Substitutions in an antibody Fv against a DUF4440 domain-containing protein

The target was a DUF4440 domain-containing protein from Burkholderiaceae.

Target sequence: MNEADVQQEVIRLEQARCRALIEADIGSLEKLVSDDVVHVHANGKTDDKAAYLSMVEKQIRFLEASRQELDVRVYGDAAIATGRLDQVIELKQTAQRINMHVMTTQVWVKRDAIWQQVSQSQCQIGGFDLDTQLVGNPRH

Starting Fv, numbered sequentially along each chain: VH: EVQLVESGGGLVQPGGSLRLSCAASGFTVGSAIMHWVRQAPGKGLEWVASIIAILGYGYYADSVKGRFTISADTSKNTAYLQMNSLRAEDTAVYYCARSQHLSLLYWGQGTLVTVSS VL: DIQMTQSPSSLSASVGDRVTITCRASQRVRGNLVLAWYQQKPGKAPKLLIYSNDKRASGVPSRFSGSRSGTDFTLTISSLQPEDFATYYCQQIDKYFIITFGQGTKVEIK

All structures were modeled, and every binding outcome was a prediction drawn from them, not a measurement.

Step 1. The substitutions were heavy-chain L55→D + Y59→F + light-chain S52→M. In CDR-H2, L55 had packed against target M100 and made a backbone hydrogen bond with N43, while Y59 grazed F128. S52 had no stable contact. Once these were introduced, the Fv became a far weaker predicted binder. No reliable pose emerged, but burying a charge beside methionine was a plausible cost.

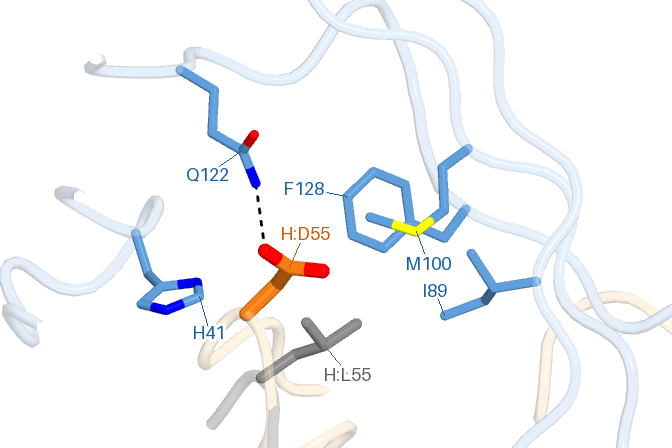
Heavy-chain L55→D near target I89, M100 and F128, with the old side chain gray, the new one orange and target residues blue. Each close-up shows one of several predicted models, with close polar atoms joined by dashes; a bond that most other predictions lack is treated as absent in the text.

Step 2. Next came heavy-chain T28→D + L55→R + light-chain K95→L. L55 had lain against target M100, while T28 (CDR-H1) and K95 (CDR-L3) bonded through backbone to target Q93 and L130, respectively. The thing to know about this set was that it greatly weakened the predicted interaction. The pose was again uncertain. Both charges had now fared badly at heavy-chain 55, suggesting a nonpolar site, though neither was tested alone.

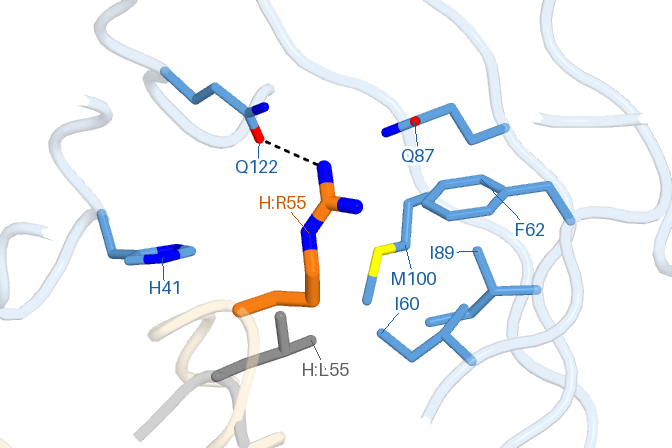
Heavy-chain L55→R near target H41, I60, I89 and M100.

Step 3. In heavy-chain I54→V + light-chain D94→T + F97→M, the old I54 (CDR-H2) had packed against target M55 and I60. In CDR-L3, D94 had brushed target L130 and T132, and F97 had covered I98, D129 and L130. Carrying these, the Fv was about unchanged in predicted binding. V54 kept its neighbors and added target Q59, whereas M97 held only L130. Gains and losses may have canceled.

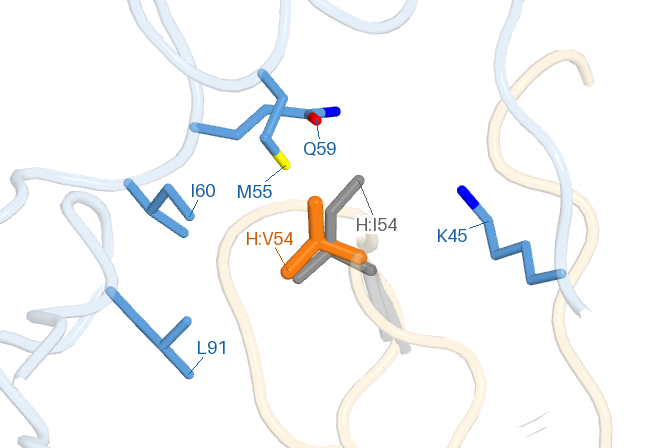
Heavy-chain I54→V near target M55, Q59 and I60.

Step 4. Heavy-chain S31→N + I52→F + light-chain I93→F replaced residues in CDR-H1, H2 and L3 that had rested on target Q93, I98 and L130, respectively. With the starting design as the baseline, they lowered predicted affinity. Yet N31 added a hydrogen bond to target Q59, F52 reached I89 and L91, and F93 retained L130. These contacts did not explain the loss.

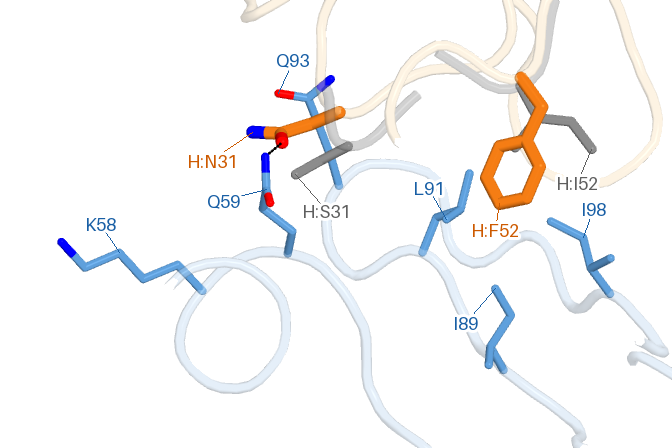
Heavy-chain S31→N + I52→F near target Q59, I89, L91, Q93 and I98.

Step 5. The substitutions were heavy-chain G56→I + Y57→W + L102→M. In CDR-H2, G56 had bonded to target N43, and Y57 had contacted A42, N43 and F128. L102 (CDR-H3) had packed against target Q96, L130 and T132. Once they were introduced, the Fv became a weaker predicted binder. The hydrogen bonds to target A42 and N43 from these positions disappeared, and M102 traded Q96 for V135. Branched isoleucine may have strained a turn suited to glycine.

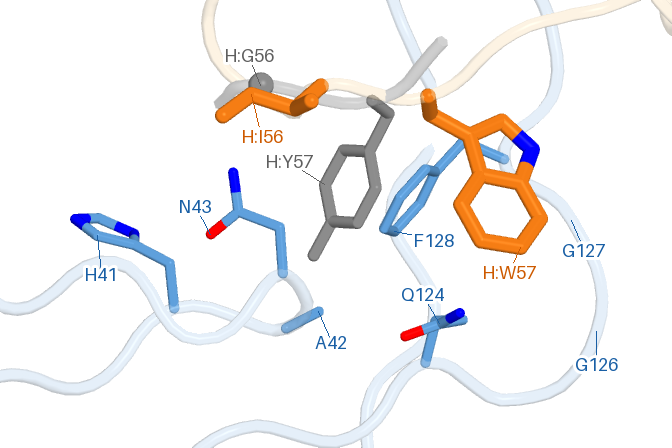
Heavy-chain G56→I + Y57→W near target A42, N43, Q124 and F128.

Step 6. Heavy-chain L55→V + R98→A + light-chain F97→L shortened the residues lying on target M100 (L55), near Q93 and T94 (R98, CDR-H3), and across I98, D129 and L130 (F97). The thing to know here was that the predicted interaction weakened. V55 kept M100 but lost its backbone bond to N43, A98 made no stable contact, and L97 retained only L130. The smaller side chains probably filled the interface less well.

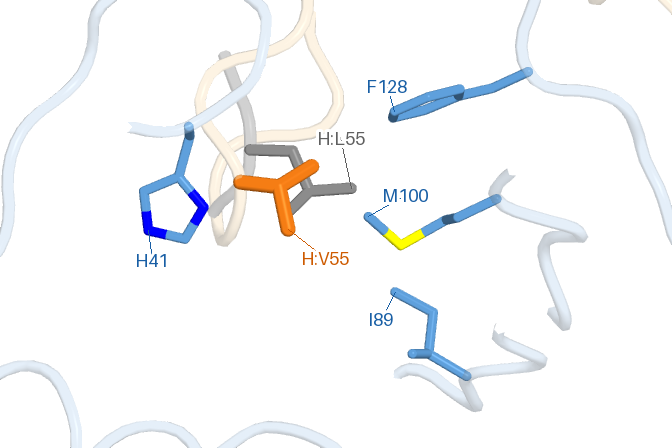
Heavy-chain L55→V near target I89, M100 and F128.

Step 7. In heavy-chain T28→S + I52→E + light-chain N53→I, T28 had bonded to target Q93, I52 had packed against I98, and N53 (CDR-L2) had no lasting contact. Carrying these, the Fv was severely impaired in predicted binding. No dependable pose was found. Glutamate facing hydrophobic target I98 was a likely cause, since a buried charge gives up water without compensation.

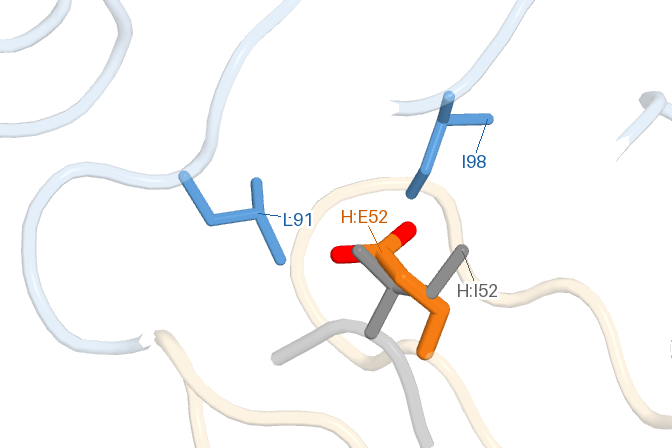
Heavy-chain I52→E near target L91 and I98.

Step 8. Heavy-chain G56→K + H101→Y + L102→G followed. G56 had bonded to target N43, H101 (CDR-H3) had skimmed T94 and Q96, and L102 had covered Q96, L130 and T132. With the best design so far as the baseline, the set sharply lowered predicted affinity. The model settled on no clear pose. Lysine may have crowded the turn, while glycine at 102 removed a hydrophobic anchor.

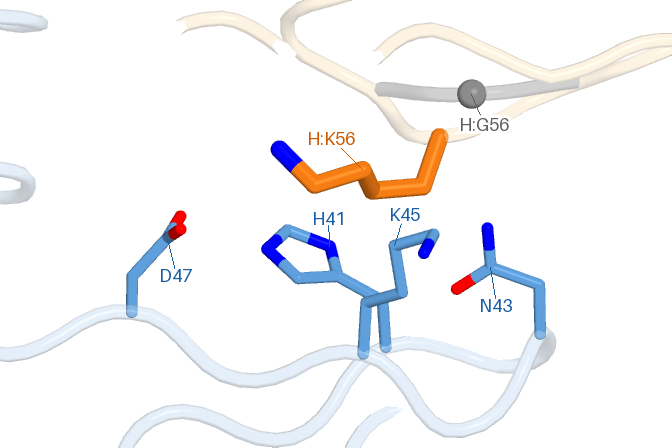
Heavy-chain G56→K near target H41, N43, K45 and D47.

Step 9. Heavy-chain I33→V + Y57→R + S99→V altered CDR-H1 packing on target L91, CDR-H2 contacts with A42, N43 and F128, and a CDR-H3 hydrogen bond to Q96. Once these were introduced, the Fv became a much weaker predicted binder. Without a trustworthy pose the cause stayed open, but valine could not replace serine's hydroxyl, and arginine may have suited this surface poorly.

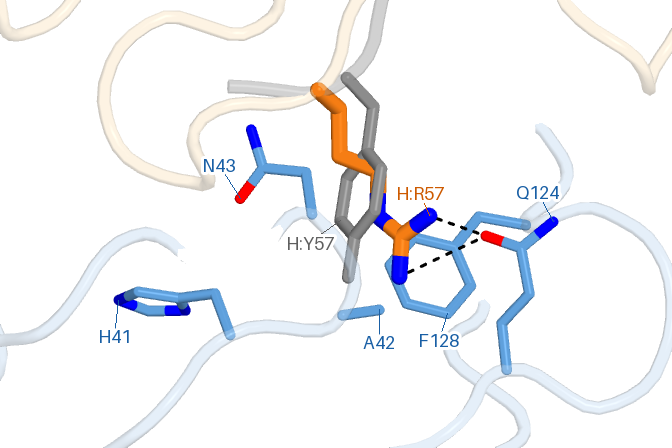
Heavy-chain Y57→R near target A42, N43 and F128.

Step 10. In heavy-chain G30→L + I52→T + light-chain V34→H, G30 (CDR-H1) had grazed target Q59, I52 had lain on I98, and V34 (CDR-L1) on T132. The thing to know about this combination was that it weakened the predicted interaction. L30 packed against Q59 and T52 kept I98, but H34 only brushed T132 and L134. Replacing two nonpolar side chains with polar ones may have outweighed the new packing.

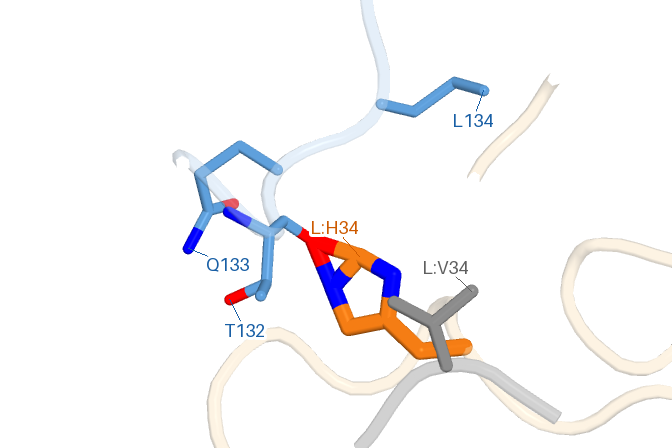
Light-chain V34→H near target T132, Q133 and L134.

Step 11. The pair was heavy-chain A32→V + I54→V. A32 (CDR-H1) had only just reached target L91 and T94, while I54 had packed against M55 and I60. Carrying both, the Fv was improved in predicted binding and became the best design so far. V32 packed against target Q93 and T94, and V54 again added Q59. Valine at 32 plausibly filled spare room, although neither substitution was isolated.

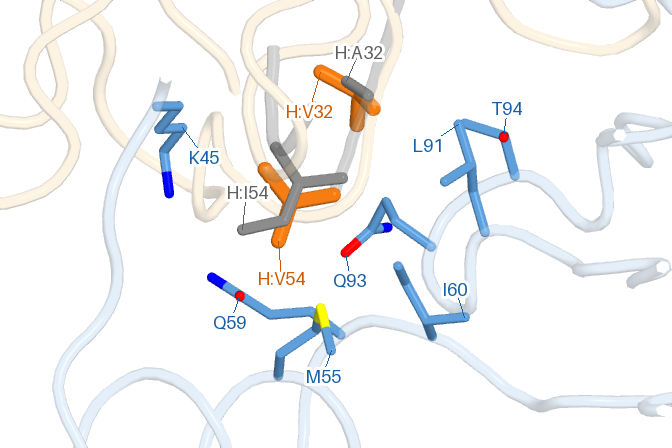
Heavy-chain A32→V + I54→V near target M55, Q59, I60, Q93 and T94.

Step 12. Next were heavy-chain Y59→T + L102→F + light-chain F97→Y. Y59 had brushed target F128, L102 had covered Q96, L130 and T132, and F97 had spanned I98 and F128 through L130. With the step 11 design as the baseline, they lowered predicted affinity. The pose shifted: T59 lost contact, F102 lost T132, and Y97 lost I98 and D129. The added bulk around target L130 probably fitted poorly.

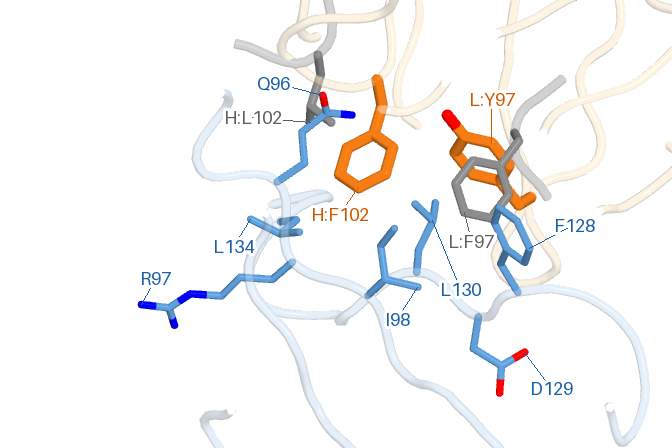
Heavy-chain L102→F + light-chain F97→Y near target Q96, I98, F128 and L130.

Step 13. In heavy-chain G30→S + Y57→A, G30 had grazed target Q59, while Y57 had bonded to the A42 backbone and packed against A42, N43 and F128. Once these were introduced, the Fv was predicted to bind neither appreciably tighter nor weaker, and they were not kept. A57 retained only F128, but heavy-chain S30 and S31 bonded to Q59, and L55 gained I98 and F128. These gains may have compensated for the missing ring.

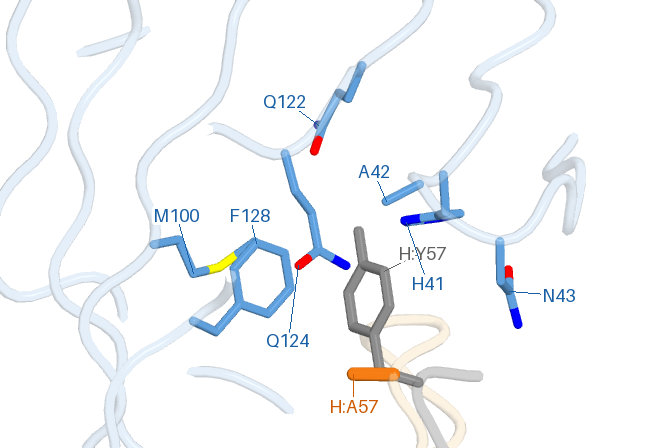
Heavy-chain Y57→A near target A42, N43 and F128.

Step 14. Heavy-chain H101→Y + light-chain L33→N + Y96→K changed residues in CDR-H3, L1 and L3 with no stable target contact. The thing to know about this set was that it strengthened the predicted interaction, so all three were carried forward. K96 formed a salt bridge with target D129 and a hydrogen bond to the G126 backbone. Y101 and N33 remained unengaged, making charge complementarity the likeliest, though unproven, explanation.

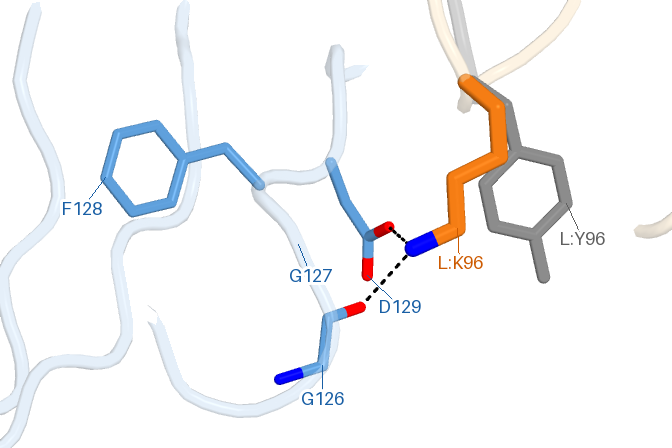
Light-chain Y96→K near target G126, F128 and D129.

Step 15. In heavy-chain Y57→A + G58→E + light-chain A57→L, Y57 had contacted target H41 through N43 and F128, while G58 (CDR-H2) and light-chain A57 (CDR-L2) had no lasting partner. Carrying these, the Fv was improved in predicted binding and became the best design so far. Heavy-chain A57 kept F128, E58 packed against and hydrogen-bonded to N43, and L55 gained I89 and I98. Light-chain L57 stayed unengaged. Glutamate may have taken over tyrosine's hold on the N43 loop.

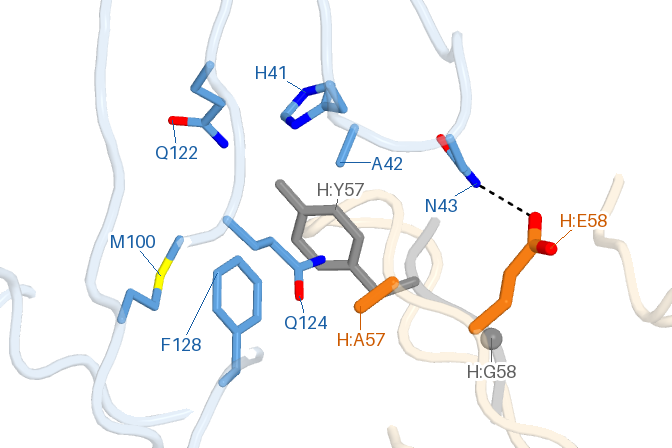
Heavy-chain Y57→A + G58→E near target A42, N43 and F128.

Step 16. In heavy-chain E58→T + Y101→Q, E58 had bonded to target N43, while Y101 had no stable contact. With the step 15 design as the baseline, the pair lowered predicted affinity. T58 merely brushed N43, Q101 skimmed T94, Q96 and V135, and heavy-chain Q100 lost its bond to the T94 backbone. Although heavy-chain G56 bonded to N43, threonine was probably too short to replace glutamate.

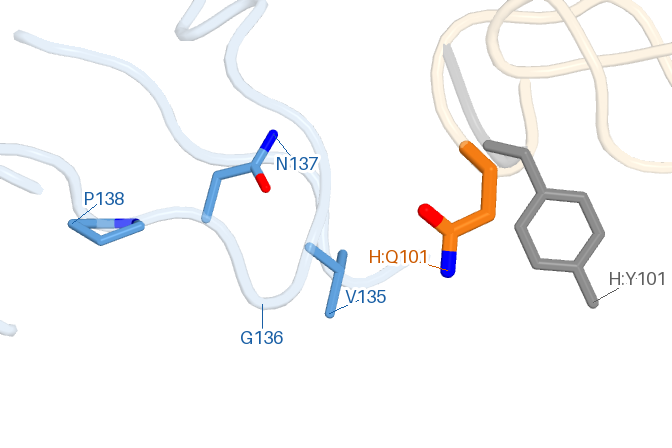
Heavy-chain Y101→Q near target V135 through P138.

The overall best came from step 15 and was predicted to bind far better than the start. It carried heavy-chain A32→V + I54→V + Y57→A + G58→E + H101→Y and light-chain L33→N + A57→L + Y96→K.

Final sequence: VH: EVQLVESGGGLVQPGGSLRLSCAASGFTVGSVIMHWVRQAPGKGLEWVASIIAVLGAEYYADSVKGRFTISADTSKNTAYLQMNSLRAEDTAVYYCARSQYLSLLYWGQGTLVTVSS VL: DIQMTQSPSSLSASVGDRVTITCRASQRVRGNNVLAWYQQKPGKAPKLLIYSNDKRLSGVPSRFSGSRSGTDFTLTISSLQPEDFATYYCQQIDKKFIITFGQGTKVEIK

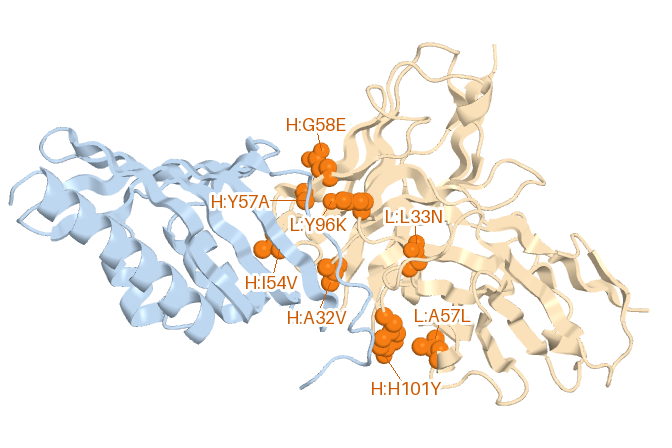
The final complex, with the target pale blue, the binder pale orange and side chains differing from the start as orange spheres.

The predictions favored nonpolar side chains over the target's hydrophobic strands: heavy-chain I52 on L91, and L55 on I89, I98 and M100. Valine suited heavy-chain 32, against target Q93 and T94, and 54, against M55, Q59 and I60. Target F128 through T132 was held by heavy-chain L102 and light-chain V34, I93 and F97, with a backbone bond from K95. Long charged side chains were favored opposite polar partners: light-chain K96 at target D129, and heavy-chain E58 at N43, beside a small A57.

Although substitutions always came in groups, the predictions argued against charges at heavy-chain 52 or 55, replacing heavy-chain G56 or L102, and larger aromatics around target L130.